User: The target is a tail assembly chaperone E/41/14-like protein from Fastidiosibacteraceae, possibly just one domain: MKVTLRNKVKLTSGEQTNVIHFREPTRGDLKAVANIDNDIAKEDMLISRLTGISIASLDDVVMADSAKLQQGLSEITDADYDPKPITN

The starting nanobody is: QVQLQESGGGLVQAGGSLRLSCAASGSFSIILGMGWYRQAPGKEREFVAGILGRGRTNYADSVKGRFTISRDNAKNTVYLQMNSLKPEDTAVYYCAVIFPWTLVGGISSESTYAYWGQGTQVTVSS

Predicted complex (target, then binder):
């Protein structure tokens, strides 16, 4: 899934780009953030893992682009999943 | 930290309607979805309805066709329209939020929800 930012960000590869690709999260991604003790840091780590954007570069993301990354995270994690409640 | 404020509960006769609201505030992180649980006296808390950011919904079988969940994404607010109410619907109704990292067991799994509200009482008289 592709998200286009207004400004370039630095990937952990060293590449600078404004075209961001989200991969589907795995159970390993959720485990990696489980021990982080605040929601902002959890979100940052999950975005970084799914996009390759360095954590340091996230601190420089303007709020308009932050909103695009948050929306991208919402879309990639919004799975089509409809389990029935467990009864008896 | 996230704060949840439920409203809209009350006393209603069987066959009547109520609309519950829940607003989430204080979250910098994106809220992926929201949902409602209920707990009647002496019973375990049970799933009622949930909604994700793209509008996907899930309902407990006992409320399908009678309850409708909706949300205002701009206000991080979820609504539960409850029609054709029955005495069995009497419970405290709690709202809660889903984050991207909590959606592991699905929209109806209790472990998927974080930051539960204080609850609002719904009483349906026969």
């Amino acid at each position: 899934m592709k998200v286009t930012l207004r400004n370039k960000v630095k990937l952990t590869s060293g590449e600078q780009t404004n075209v961001i690709h989200f991969r589907e999260p795995t159970r390993g991604d959720l485990k990696a953030v489980a021990n982080i003790d605040n929601d902002i840091a959890k979100e940052d780590m999950l975005i970084s893992r799914l996009t390759g954007i360095s954590i340091a570069s996230l601190d420089d993301v303007v709020m308009a682009d932050s909103a695009k990354l948050q929306q991208g995270l919402s879309e990639i994690t919004d799975a089509d999943y409809d389990p029935k409640p467990i009864t008896n | 930290q996230v704060q949840l404020q439920e409203s809209g509960g009350g006393l209603v006769q069987a066959g009547g309607s109520l609309r519950l609201s829940c607003a989430a505030s204080g979250s910098f992180s994106i809220i992926l979805g929201m949902g409602w649980y209920r707990q009647a006296p002496g019973k375990e808390r049970e799933f009622v309805a949930g909604i994700l950011g793209r509008g996907r919904t899930n309902y407990a079988d006992s409320v399908k066709g009678r309850f409708t969940i909706s949300r205002d994404n701009a206000k991080n607010t979820v609504y539960l329209q409850m029609n054709s109410l029955k005495p069995e619907d009497t419970a405290v109704y709690y709202c809660a939020v889903i984050f991207p990292w909590t959606l592991v067991g699905g929209i109806s799994s209790e472990s998927t929800y974080a930051y539960w509200g204080q609850g609002t009482q719904v009483t349906v008289s026969s």

Where do they meet?

Model: The site is largely helical, with acidic target residues Asp39, Glu43 and Asp78 alongside nonpolar Leu46 and Leu73. Numbered sequentially, the binder contributes Phe28, Ser29, Ile30 and Leu32 from CDR1, Leu52, Arg54 and Arg56 from CDR2, and Pro100, Trp101 and Tyr115 from CDR3. All structures and outcomes here are computed predictions, not laboratory measurements. Each variant mutates the template, meaning the best binder so far, and is compared with it.

User: What do Ile30Arg and Val104Leu do?

Model: Binder Ile30 rests against target Gln70 and Ser74, with a backbone hydrogen bond to Glu43. Val104, in CDR3, grazes target Arg27 and Leu30. The variant ranks worse and has no reliable placement. Arginine may be too long and polar for isoleucine's spot, but neither mutation is tested alone.

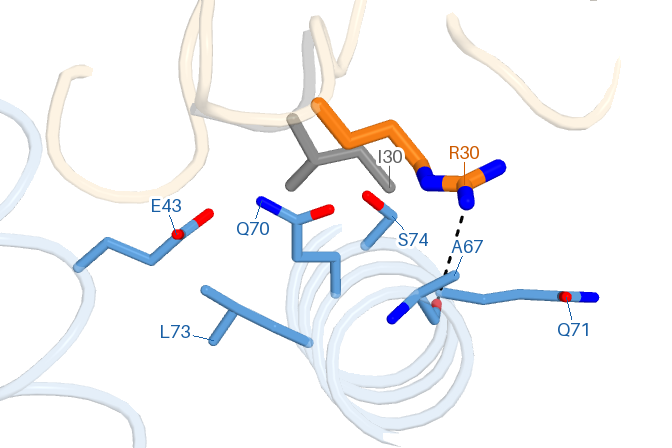
Ile30Arg near target Glu43, Gln70 and Ser74, with the old side chain gray, the new one orange and target residues blue. Only one of the repeated predictions is pictured each time, with dashes for its possible hydrogen bonds; the text goes by what most predictions agree on, which may be fewer bonds.

User: What about Leu32Val, Asn58Phe and Tyr115Phe?

Model: Binder Leu32 lies against target Ser74 and Thr77, binder Tyr115 hydrogen-bonds to target Asp39, and Asn58 in CDR2 has no stable contact. The modelled interaction gets weaker, and the new contacts are uncertain. Shortening the leucine or removing the tyrosine hydroxyl could each be responsible.

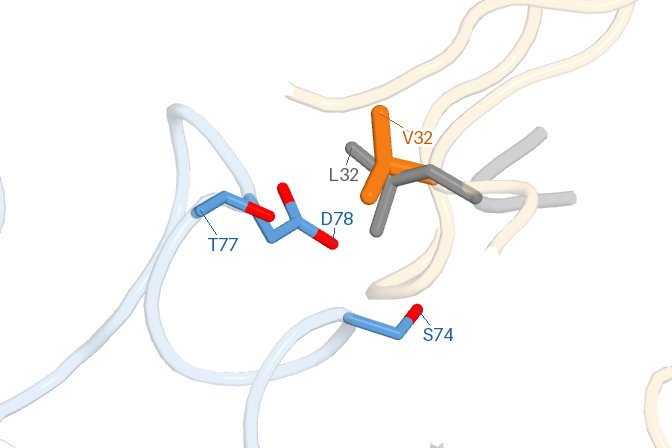
Leu32Val beside target Ser74, Thr77 and Asp78.

User: And Leu32Gln alone?

Model: This replaces the same leucine over target Ser74 and Thr77, and it is expected to hurt. No dependable arrangement emerges, but the result suggests that leucine's nonpolar shape suits this patch better than an amide.

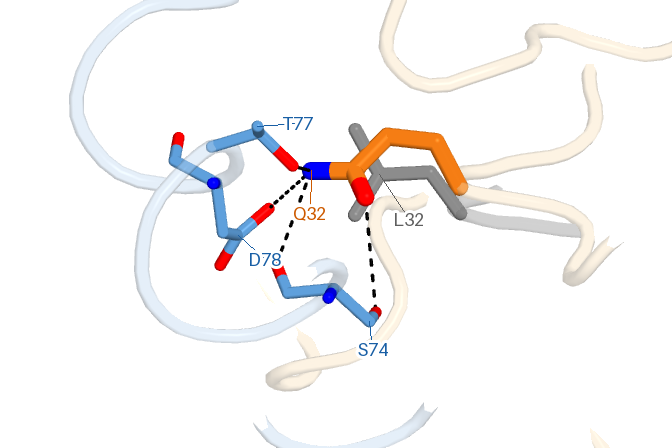
Leu32Gln beside target Ser74, Thr77 and Asp78.

User: How do Phe28Glu and Arg54Lys fare?

Model: Binder Phe28 touches target Ile40 and Met63, while binder Arg54 meets target Asp78. The ranking hardly moves, so the template stays. Glu28 loses the ring's packing but keeps a backbone hydrogen bond to target Gln70. Lys54 adds a salt bridge to target Glu75, and binder Gly53 gains a backbone hydrogen bond to target Asp78. Gains and losses may cancel.

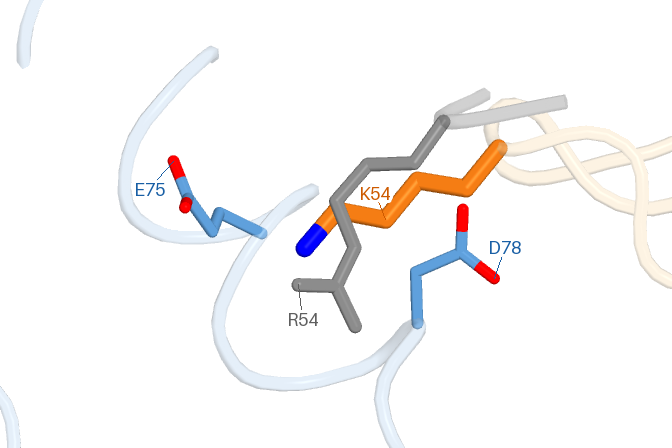
Arg54Lys with target Glu75 and Asp78.

User: What happens with Asn58Asp?

Model: Binder Asn58 has no consistent partner on the target. The modelled interaction is essentially unchanged, and the mutation is not kept. Aspartate finds no partner either, which probably explains why the added charge matters little.

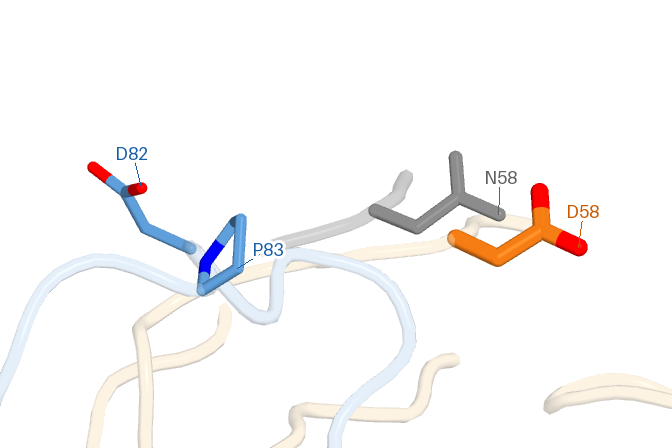
Asn58Asp with target Asp82 and Pro83.

User: And Pro100Glu with Ile107Tyr?

Model: In CDR3, Pro100 sits on target Leu73 and Thr77, while Ile107 makes no lasting contact. This variant ranks far worse and cannot be placed with confidence. A plausible cause is putting a charge against the target's leucine while losing proline's rigidity, though Tyr107 may contribute.

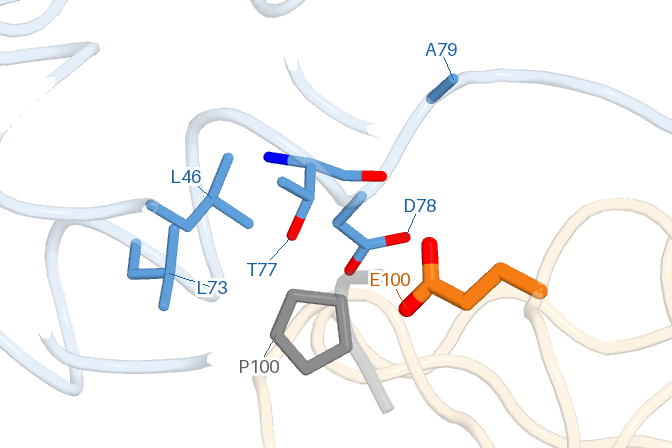
Pro100Glu overlaid on the template's pose, near target Leu46, Leu73 and Thr77.

User: What do Thr102Ser and Leu103Phe do?

Model: Both are in CDR3, where Thr102 has no regular contact and Leu103 only brushes target Thr77 and Ala79. The pair ranks better and becomes the template. Phe103 now settles against target Thr77, while Ser102 remains unengaged. The broad aromatic ring is the likelier contributor, although the two mutations are not separated.

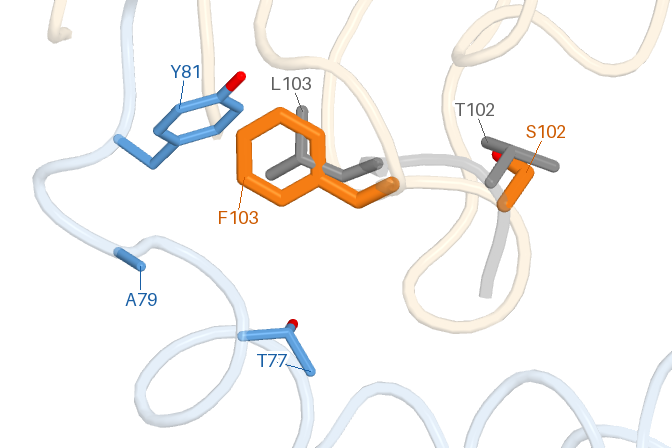
Leu103Phe and Thr102Ser near target Thr77, Ala79 and Tyr81.

User: How about Thr57Ser and Ser108Thr?

Model: Neither Thr57 in CDR2 nor Ser108 in CDR3 steadily touches the target. The variant ranks about level and is not adopted. The new residues also lack stable contacts, so a methyl group more or less seems unimportant here.

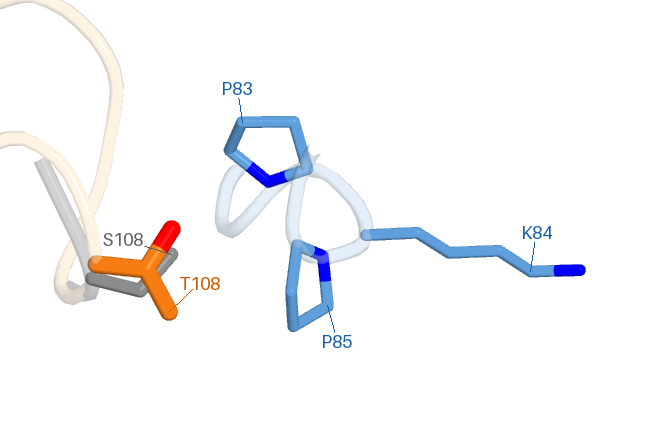
Ser108Thr with target Pro83, Lys84 and Pro85.

User: And Ser29Pro with Ser108Tyr?

Model: Binder Ser29 hydrogen-bonds to the backbone of target Asp39, while binder Ser108 has no firm partner. The modelled interaction gets much weaker, leaving no trustworthy picture of the contacts. Proline removes the hydroxyl and may distort CDR1, but the bulky tyrosine could also interfere.

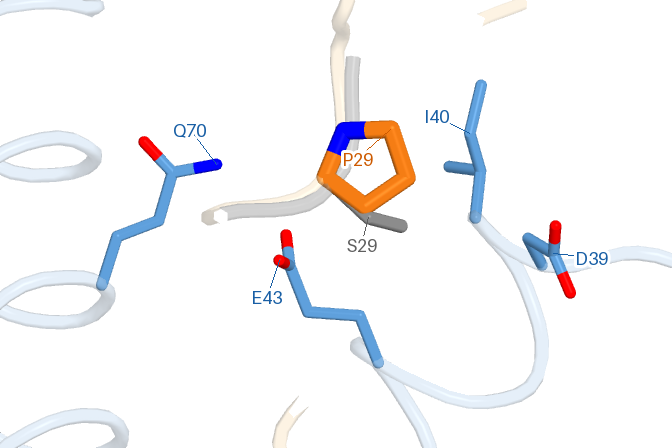
Ser29Pro near target Asp39, Ile40 and Glu43.

User: What about Pro100Ala with Ser108Thr?

Model: Binder Pro100 contacts target Leu73 and Thr77, and binder Ser108 is still unengaged. The combination is expected to hurt. Ala100 keeps both partners and Thr108 reaches target Pro85, but CDR1 contacts shift. Binder Ser29 switches its hydrogen bond from target Asp39 to Glu43, and binder Ile30 loses its backbone bond to target Glu43 and its contact with Ser74. Since Ser108Thr appears in a neutral pair, the likelier cause is losing proline's constraint on the loop.

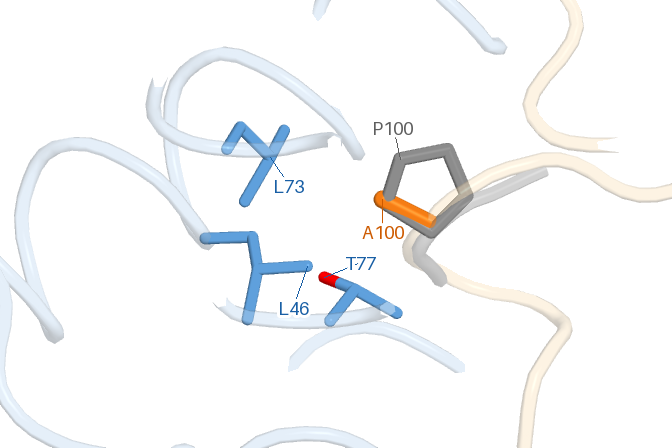
Pro100Ala near target Leu46, Leu73 and Thr77.

User: What comes of Ser29Gly, Ile30Leu and Val104Ile?

Model: Binder Ser29 bonds to the target's Asp39 backbone, binder Ile30 meets target Glu43, Gln70 and Ser74, and binder Val104 now rests on target Leu30. The modelled interaction gets stronger, and all three mutations join the template.

Binder Leu30 keeps isoleucine's partners and adds target Leu73, while Ile104 lies against both target Arg27 and Leu30. Gly29 gives up the serine's hydrogen bond. Binder Phe28 loses its contact with target Ile40 and its bond to Gln70, and binder Arg56 leaves target Asp80. The added nonpolar packing may outweigh these losses, though no single mutation can take the credit.

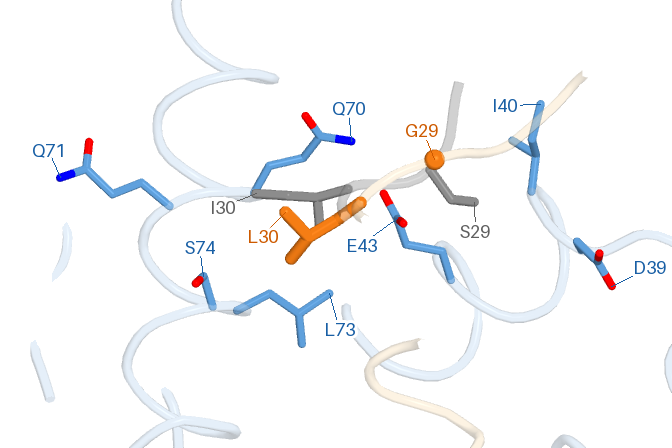
Ile30Leu and Ser29Gly near target Asp39, Glu43, Gln70 and Leu73.

User: And Leu32Gln, Arg56Asn and Phe103Tyr together?

Model: Binder Leu32 touches target Ser74 and Thr77, binder Phe103 also meets that threonine, and binder Arg56 currently forms a salt bridge with target Asp82. The variant ranks worse. Gln32 hydrogen-bonds to target Ser74 and Thr77, Tyr103 extends to target Asp78 and Ala79, and binder Arg54 gains a salt bridge to that aspartate. However, the Arg56 bridge disappears, and binder Leu30 and Leu52 lose target Leu73 and Asp78, respectively. The new polar contacts apparently fail to repay those losses.

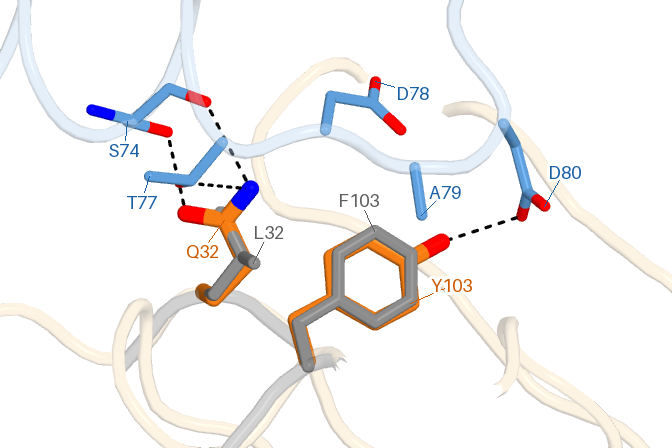
Phe103Tyr and Leu32Gln near target Ser74, Thr77, Asp78 and Ala79.

User: What do Gly29Pro and Leu32Pro do?

Model: In CDR1, Gly29 skims target Ile40, Glu43 and Gln70, while Leu32 covers target Ser74 and Thr77. These mutations are expected to hurt badly, and the binder's position becomes uncertain. Two prolines restrict the backbone and remove its amide hydrogens at those positions, which may misshape the loop.

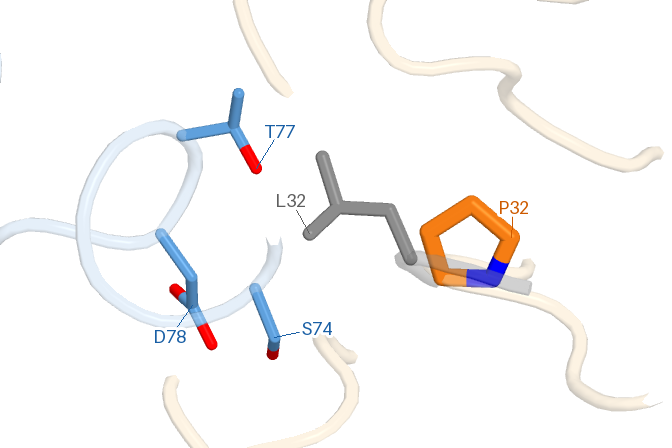
Leu32Pro overlaid on the template's pose, beside target Ser74, Thr77 and Asp78.

User: How do Leu30Asn and Trp101Val fare?

Model: Binder Leu30 sits against target Gln70, Leu73 and Ser74, and binder Trp101 spans target Asp39, Lys42 and Glu43. The variant ranks much worse, with no convincing arrangement of the complex. Asparagine is polar and valine is far smaller than tryptophan, so two packing surfaces probably suffer at once.

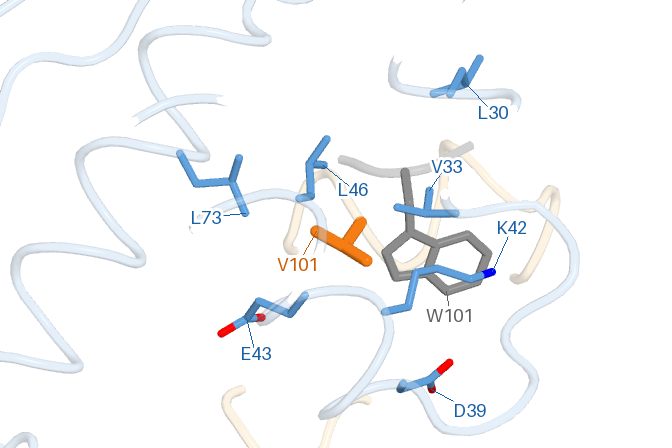
Trp101Val near target Asp39, Lys42, Glu43 and Leu46.

User: What about Ser27Ala, Pro100Lys and Ile104Arg?

Model: Ser27 in CDR1 lightly touches target Ile40. In CDR3, Pro100 meets target Leu73 and Thr77, and Ile104 meets target Arg27 and Leu30. The modelled interaction weakens sharply, and new contacts cannot be read reliably. Two charges replace nonpolar contacts, and Arg104 might also repel target Arg27, but their shares are unknown.

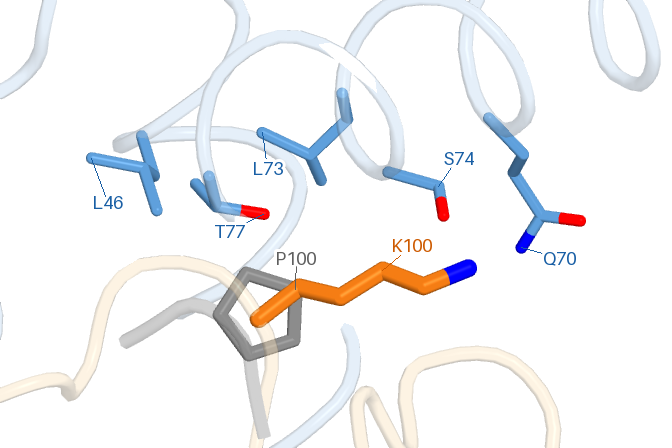
Pro100Lys overlaid on the template's pose, near target Leu46, Leu73 and Thr77.

User: And Gly53Met?

Model: Gly53, in CDR2, has only a glancing contact with target Asp78. The mutation is expected to help, and it enters the template. Met53 reaches target Ser74. As the only change, it earns the credit, probably because its flexible, nonpolar side chain covers surface that glycine cannot.

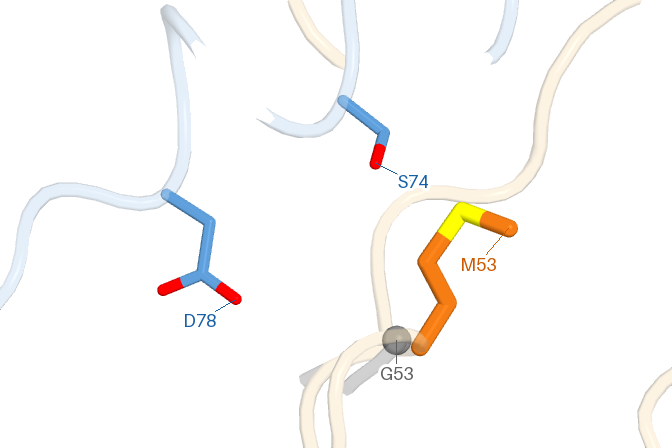
Gly53Met with target Ser74 and Asp78.

User: What happens with Ser109Ala and Tyr115Phe?

Model: In CDR3, Ser109 has no persistent contact, while Tyr115 both leans on target Asp39 and hydrogen-bonds to it. This pair ranks worse. Phe115 keeps the packing but loses the bond, and Ala109 remains unengaged, so the missing hydroxyl is the likely cause.

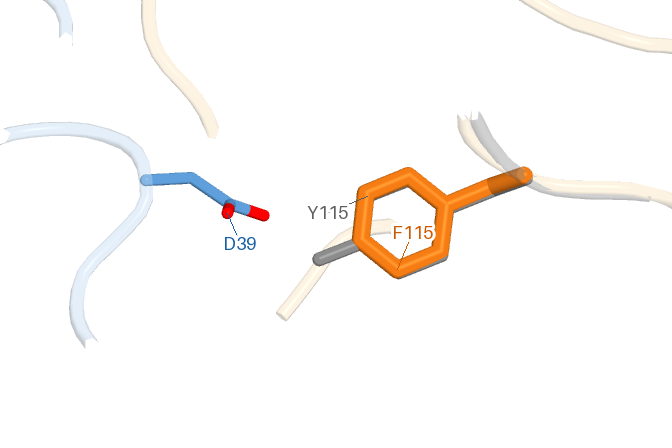
Tyr115Phe beside target Asp39.

User: Which design is best overall?

Model: It carries Ser29Gly, Ile30Leu, Gly53Met, Thr102Ser, Leu103Phe and Val104Ile. It ranks far better than the start, and its interface is predicted with confidence.

Its sequence is: QVQLQESGGGLVQAGGSLRLSCAASGSFGLILGMGWYRQAPGKEREFVAGILMRGRTNYADSVKGRFTISRDNAKNTVYLQMNSLKPEDTAVYYCAVIFPWSFIGGISSESTYAYWGQGTQVTVSS

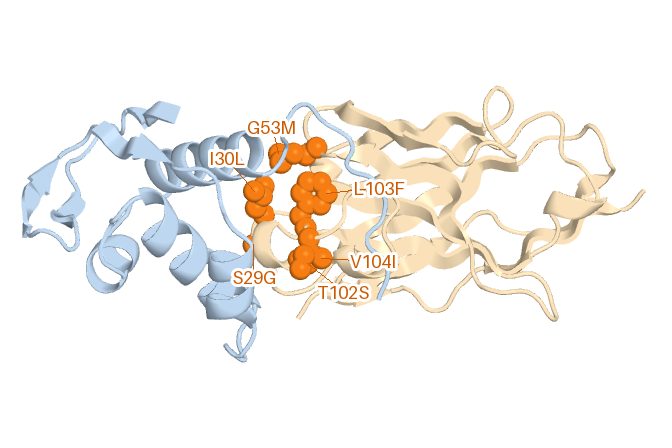
The final complex, with the target pale blue, the binder pale orange and side chains that differ from the start as orange spheres.

User: What does this target want from a binder?

Model: The predictions favor nonpolar packing along the target helix from Gln70 to Thr77, supplied by binder Leu30, Leu32, Met53, Pro100 and Phe103. They also favor a large aromatic at binder position 101 across target Asp39, Lys42 and Glu43, and a branched hydrophobic residue at binder position 104 against target Arg27 and Leu30. In the best model, two target aspartates have polar partners: Asp39 takes the hydroxyl of binder Tyr115, and Asp78 pairs with binder Arg56.

The predictions disfavor charged or polar replacements at binder positions 30, 32, 100 and 104, prolines at 29 and 32, and losing Pro100, Trp101 or the Tyr115 hydroxyl, although most of this evidence comes from combined mutations. Conservative changes at binder positions 57, 58 and 108 appear to matter little.